# Substitutions in a nanobody designed against a lipoprotein

Target lipoprotein: MKKIALLTVLLALSGCVQVDDYREVVKTPAPAGLAGYWQSQGPQSEMVSPEAIATLVVTPEGDTLDCRQWQRVIALPGKLTQRSDDWYNVTNKRDVYSVEREGDTLEYAGMTMKRVERPTQECADYLQKNPLETKLP

Starting nanobody, numbered sequentially along the chain: QVQLQESGGGLVQAGGSLRLSCAASGSISSFATWTWYRQAPGKQREWVATMAYDDSTAYASSVEGRFTLSRDNAKNTVYLQMNSLKPEDTAVYYCNLWIGVTMYWGQGTQVTVSS

Folding the sequences together gives this model.
């Protein structure tokens, strides 16, 4: 805490992303390149089953879902937020992952993802039971 | 609730141009996102271009530099200007409007590019 506070003073000029309280994360509406349904291509790593699927949902309002599935679904809602010129997903567990569009793909959490028309049925079922918060101005 | 109507499709020679329109009926959110998709015969539907609430745009690499999105908020209409058309652009083009967790789809408009 004390070392973080000192670094926070120095980083006020450098722009470090740190989340102490998820409720205080500023949800930012998505720019065109980021809104969408994104899905991992092929095996996520050599150490993960090729049947494992990662899905990132980014809504226009900046609500997100980080949805990982293999034998069961683990889904974390989150908020899209911008710091300087960089975009991040902050999950409700306070994980912070950069979000970078590169041509037709998205780089997220160490994965290269492609845009898909819809989430997997399992992630869609989660969303139906747990709707993302949408705040319309 | 929201209904989308595409128009502007047709037959055009390679190298030609078309402008597609997508008009929304009803009230839409200021954060709504407009997207064009296309589907060629026997292929999966693919993303073409997106316009967000702040007029930012993104394009598939296959169309970047040739297609341009614009909109007219007074008419609740988005436009896709398609220049330098190629036979590979032949498809049914679908307009999509995304509000919250709901997507609205139009019926599609046929674009055919002859060589």

All structures and binding effects described here are computed, and none has been measured.

## F31→Y

The first mutant carries F31→Y in CDR1, where the phenylalanine packs against target P29, E61 and P137. The substitution is predicted to be neutral, and the starting design remains the parent. Tyrosine keeps target P29 and E61 and trades P137 for L136, so the two rings appear to do much the same job.

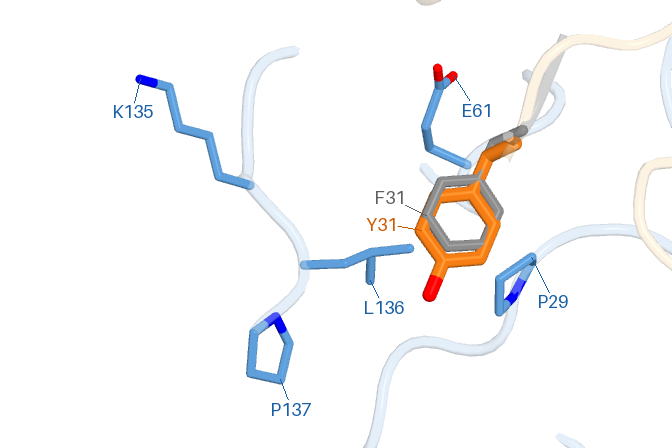
F31→Y near target P29, E61, L136 and P137, with the old side chain gray, the new one orange and target residues blue. In every panel, a dashed line is a polar contact in that particular model; a bond that most other predictions lack is treated as absent in the text.

## A52→V, S56→I and T57→N

These substitutions all fall in CDR2. A52 packs on target P31 and A32, S56 hydrogen-bonds to the backbone of target A32, and T57 grazes that same residue. The mutant ranks far worse than the parent and has no reliable binding pose. Crowding at 52 or loss of the serine hydroxyl could contribute, but the effects cannot be separated.

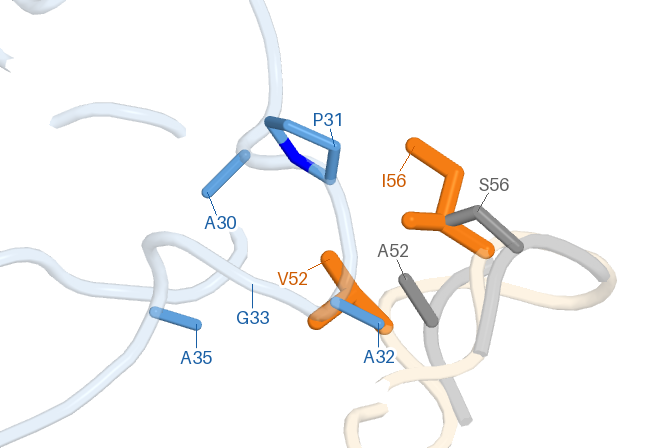
A52→V and S56→I laid onto the parent's pose, beside target P31, A32 and G33.

## M103→Y

M103→Y replaces a CDR3 methionine that lies against target Y37. This is expected to hurt badly, and the mutant is dropped. The complex can no longer be modelled with confidence. A rigid aromatic ring may fit this spot less well than a flexible chain.

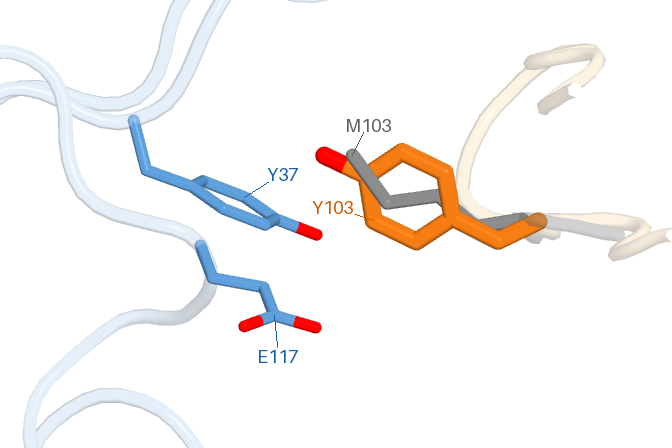
M103→Y with target Y37 and E117.

## W98→P

W98→P alters a CDR3 residue that covers target A35, G36, Y37, V58, T59 and P60. The mutant is a poorer predicted binder, so the parent stands. Proline only brushes target P60, although binder V101 gains packing on target L127. The short ring probably cannot reach across the patch and may also constrain the backbone.

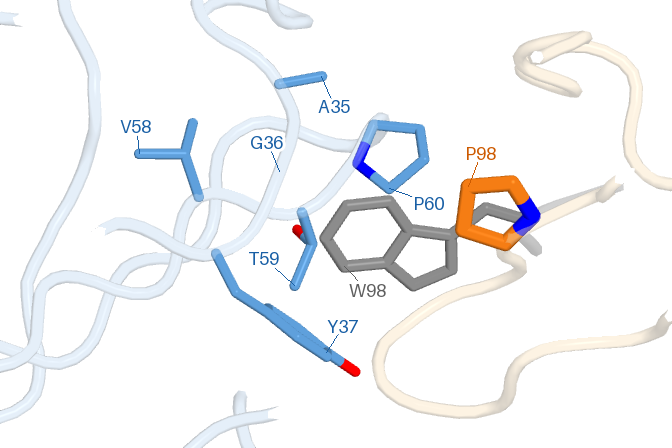
W98→P with target A35–Y37 and V58–P60.

## A52→L and W98→V

A52→L enlarges the residue on target P31 and A32, while W98→V shrinks the one spanning target A35–Y37 and V58–P60. The pair ranks far worse and is not kept. No dependable pose emerges. Valine may lack reach at 98, as proline seems to, but the leucine could also be responsible.

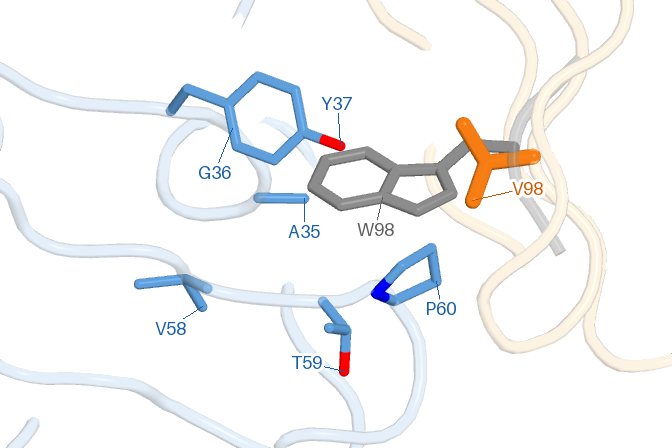
W98→V laid onto the parent's pose, facing target A35–Y37 and V58–P60.

## F31→Y, A58→D and G100→R

Here F31→Y, at the ring touching target P29, E61 and P137, joins A58→D in CDR2 and G100→R in CDR3. A58 packs on target A32, and the G100 backbone hydrogen-bonds to target E61. The combination is predicted to be beneficial and becomes the parent.

D58 packs on target A32 and G33 and forms salt bridges with target R101 and R115, while binder W47 and Y59 lose their contacts with target R101. R100 packs on target E61 and T134 and hydrogen-bonds to the latter, and Y31 retains target P29 and E61. Since F31→Y is neutral alone, the charged residues are the likelier source of the gain, though neither is isolated.

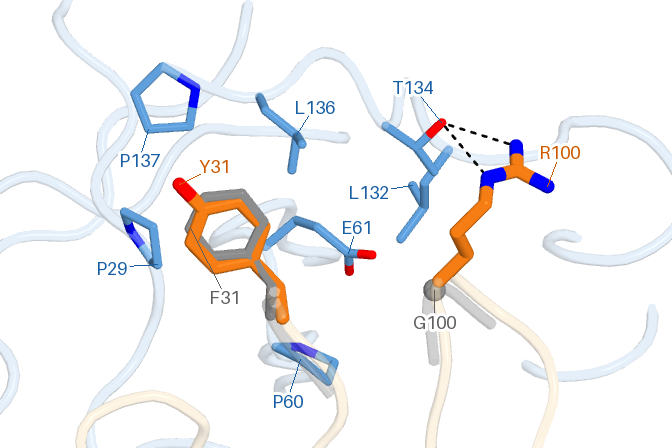
F31→Y and G100→R near target P29, P60, E61 and T134.

## Y53→M and M103→I

Y53→M removes a CDR2 ring from target P29, and M103→I puts a branched side chain where methionine meets target Y37. The mutant ranks level with the parent, which is retained. I103 still packs on target Y37, but M53 finds no lasting contact, and binder R100 loses its packing on target E61 and its hydrogen bond to target T134. Position 103 appears to accept another aliphatic residue.

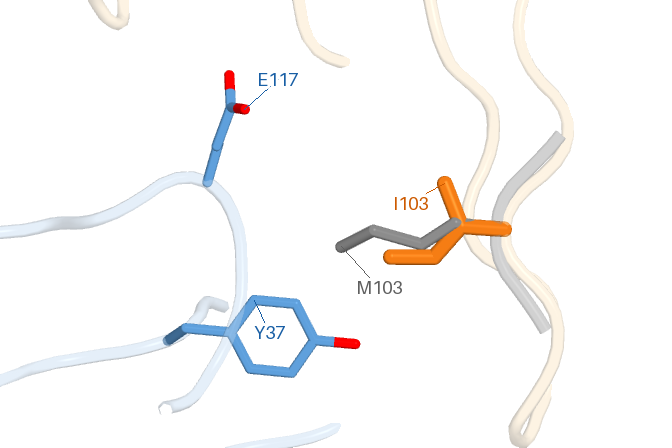
M103→I with target Y37 and E117.

## W98→M

In the parent, the tryptophan replaced by W98→M rests on target G36, Y37 and V57–P60. The mutant is a better predicted binder and is carried forward. Methionine covers less, keeping target G36, Y37 and P60. However, binder V101 gains a backbone hydrogen bond to target Y37 and packing on target L127, and binder Y31 reaches target P60. A long, flexible chain may preserve the central packing while letting its neighbors settle closer.

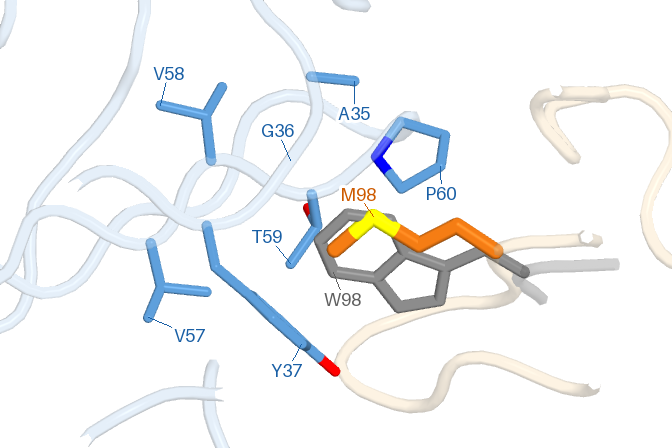
W98→M with target A35–Y37 and V57–P60.

## M103→W

M103→W places an indole at the position that packs on target Y37. The substitution is predicted to be deleterious and is discarded. Tryptophan touches target Y37 and P119, but binder V101 loses its backbone hydrogen bond to target Y37, and binder M98 shifts from target G36 toward T59. The ring probably displaces CDR3. Size alone does not explain why tyrosine costs more, although it is tested in a different parent.

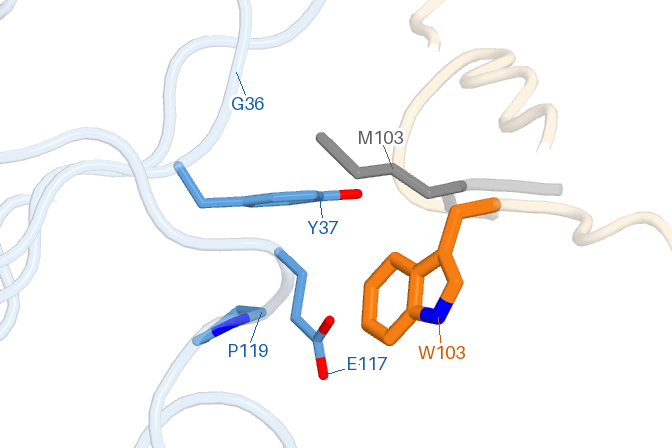
M103→W with target G36, Y37, E117 and P119.

## S29→P and T33→D

Both S29→P and T33→D lie in CDR1, where S29 grazes target E61 and T33 packs on target P60. This mutant ranks better and takes over as the parent. Binder P29 has no persistent target contact, and D33 stays on target P60. Elsewhere, binder M98 gains target A35, binder Y37 gains target R115, and binder T50 moves from target A32 to G33, while binder S56 loses its hydrogen bond. These shifts do not clearly explain the gain, which might reflect a change in loop shape.

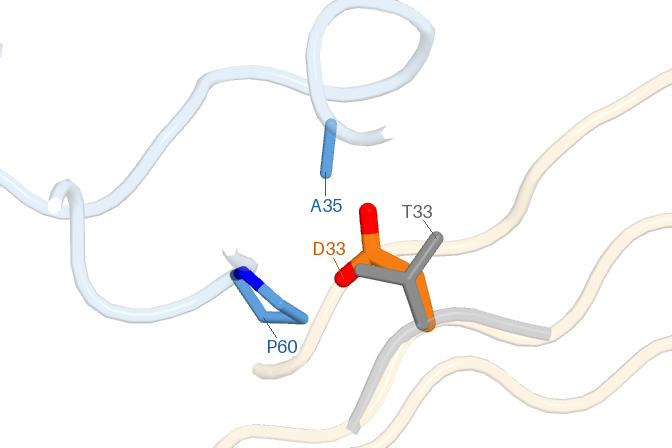
T33→D beside target A35 and P60.

## T57→F and M98→V

T57→F adds bulk at a residue that scarcely meets target A32, and M98→V shortens the chain lying on target A35–Y37 and P60. Together they are expected to hurt severely, so the parent is unchanged. The mutant has no trustworthy pose. The result again suggests that valine is too short for 98, without ruling out an effect of F57.

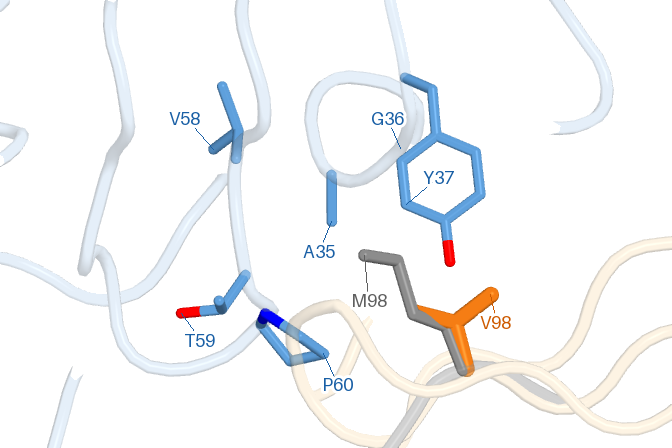
M98→V laid onto the parent's pose, facing target A35–Y37 and V58–P60.

## Y31→F, A52→F and R100→G

Y31→F and R100→G restore starting residues, and A52→F introduces a ring. In the parent, Y31 packs on target P29, P60 and E61, A52 packs on target A32, and R100 now forms salt bridges with target E61 and D63. The mutant is a much poorer predicted binder and is set aside.

It docks differently, with F52 on target A124, D125 and Q128, and with the backbones of F31 and G100 hydrogen-bonded to target R118 and Y37, respectively. Because the starting design accommodates F31 and G100, crowding at 52 is a plausible cause, perhaps compounded by the lost salt bridges.

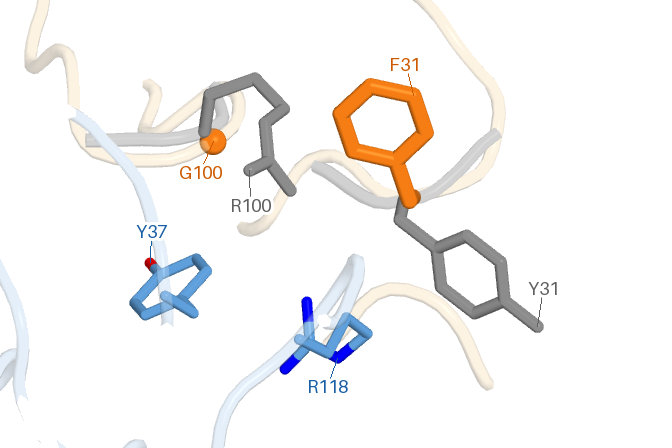
R100→G and Y31→F with target Y37 and R118, the parent laid onto the mutant's pose.

## S56→L

S56→L changes a serine that by now only skims target A32. Predicted binding is essentially unchanged, and the serine stays. Leucine makes equally little contact, suggesting that this position sits at the rim of the site.

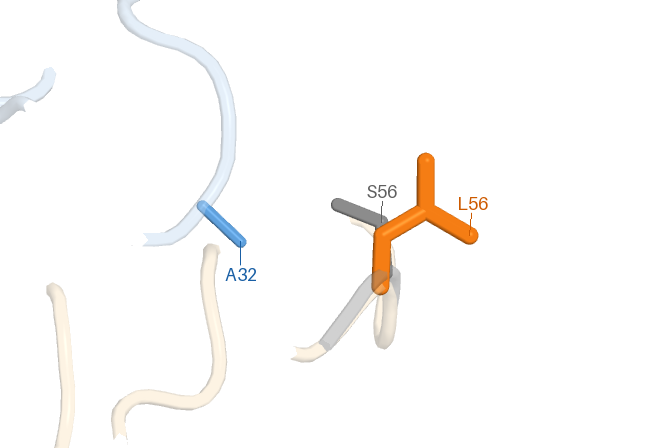
S56→L beside target A32.

## D33→A and Y53→F

D33→A removes a carboxylate from the residue on target P60, and Y53→F removes a hydroxyl from the ring on target P29. The pair is predicted to be neutral and is not adopted. Both packing contacts survive, though binder M103 loses a backbone hydrogen bond to target Y37. Neither polar group seems essential, which argues against the charge of D33 driving the earlier gain.

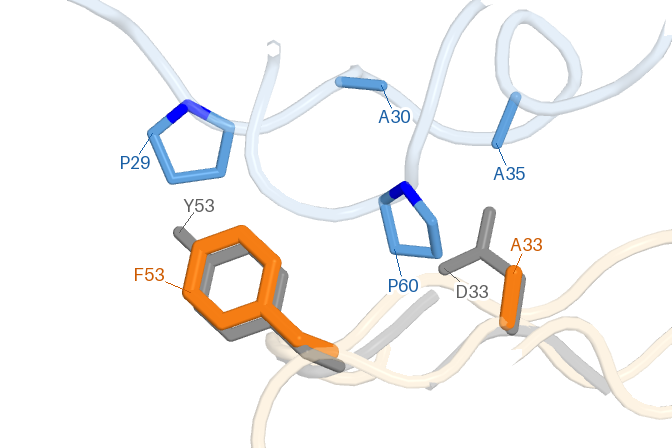
D33→A and Y53→F near target P29, A30, A35 and P60.

## Y31→D, R100→S and V101→L

Y31→D replaces the ring on target P29, P60 and E61, and R100→S removes the partner of target E61 and D63. V101→L lengthens a residue that packs on target L127 and L132 and hydrogen-bonds through its backbone to target Y37. The mutant ranks far below the parent and is abandoned. Its pose cannot be assigned confidently. Removing a positive charge and adding a negative one near target E61 is plausibly unfavorable, but the share of each substitution is unknown.

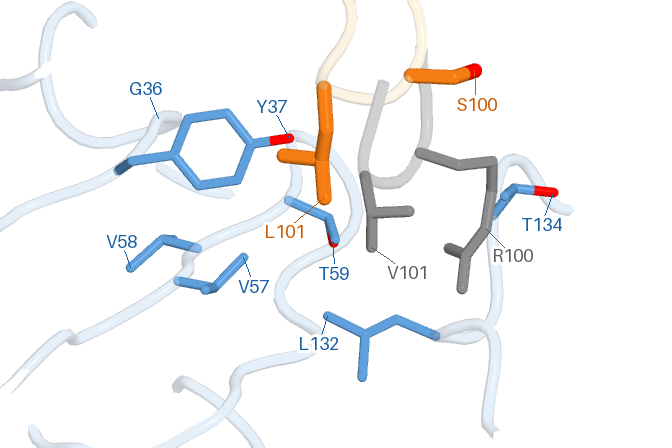
V101→L and R100→S with target Y37, V57–T59, L132 and T134.

## D33→Q, A52→T and M98→P

This mutant combines D33→Q, at the contact with target P60, A52→T, at target A32, and M98→P, at target A35–Y37 and P60. It ranks worse, leaving the parent in place. Q33 keeps target P60 and adds a hydrogen bond to the backbone of target A30, and T52 still packs on target A32. P98 retains only target P60, and binder M103 loses its backbone hydrogen bond to target Y37. Proline is the likeliest cause, given its earlier effect alone.

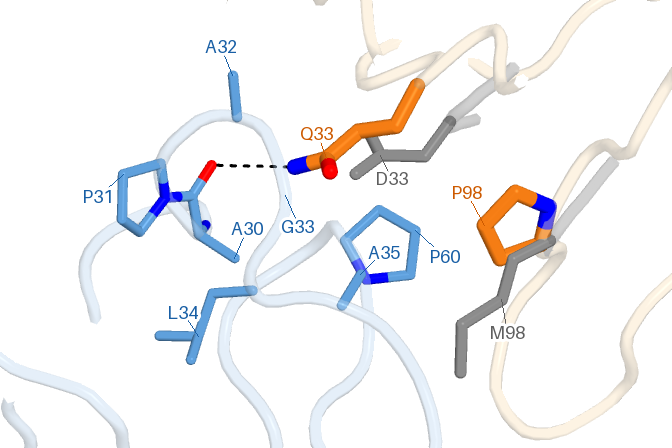
M98→P and D33→Q with target A30, A32, A35 and P60.

## T50→S and S56→G

T50→S and S56→G trim CDR2, where T50 packs on target G33 and S56 lightly touches target A32. They are expected neither to help nor to hurt, and the parent is kept. S50 grazes target A32 and G33, G56 remains marginal, and binder D33 gains packing on target A35. Neither trimmed side chain appears to contribute much.

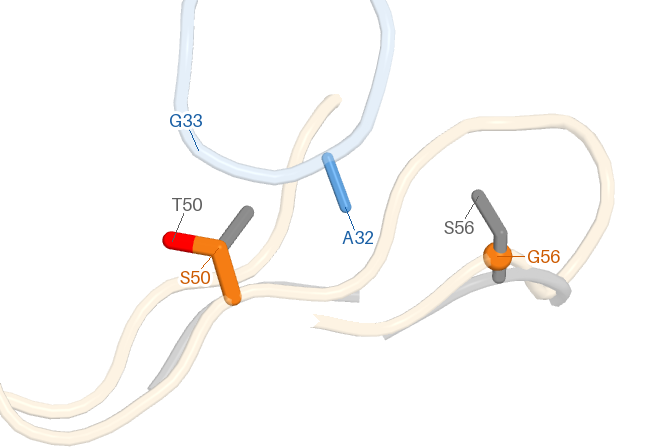
T50→S and S56→G beside target A32 and G33.

## Final design

The best design carries S29→P, F31→Y, T33→D, A58→D, W98→M and G100→R. It is a far better predicted binder than the starting nanobody, and its interface is modelled with confidence.

Final nanobody: QVQLQESGGGLVQAGGSLRLSCAASGSIPSYADWTWYRQAPGKQREWVATMAYDDSTDYASSVEGRFTLSRDNAKNTVYLQMNSLKPEDTAVYYCNLMIRVTMYWGQGTQVTVSS

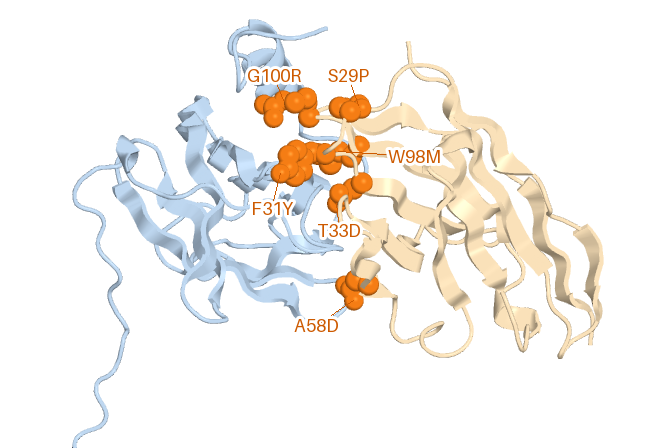
The final complex, with the target pale blue, the binder pale orange and side chains that differ from the start as orange spheres.

## What the predictions favor

The predictions favor a CDR3 that fits closely around target Y37. Binder position 98 does best with a long, flexible, nonpolar chain on target A35–Y37 and P60: methionine outranks tryptophan, and every mutant with proline or valine there ranks worse. Position 103 suits methionine or, apparently, isoleucine, while tyrosine and tryptophan are best avoided. Binder V101 packs on target L127 and L132, and the backbones of 101 and 103 hydrogen-bond to target Y37.

Complementary charges flank this center. Binder D58 pairs with target R101, and binder R100 with target E61 and D63, although their predicted benefit is seen only in combination. In the framework, binder R45 forms a salt bridge with target E117 and binder W47 packs on target R115, but neither is varied.

Position 31 accepts tyrosine or phenylalanine against target P29 and E61. Alanine is the safest choice at 52, since every mutant with a larger residue there ranks worse, though always alongside other substitutions. Binder positions 33, 50, 53 and 56 tolerate some variation and appear to matter less for predicted binding.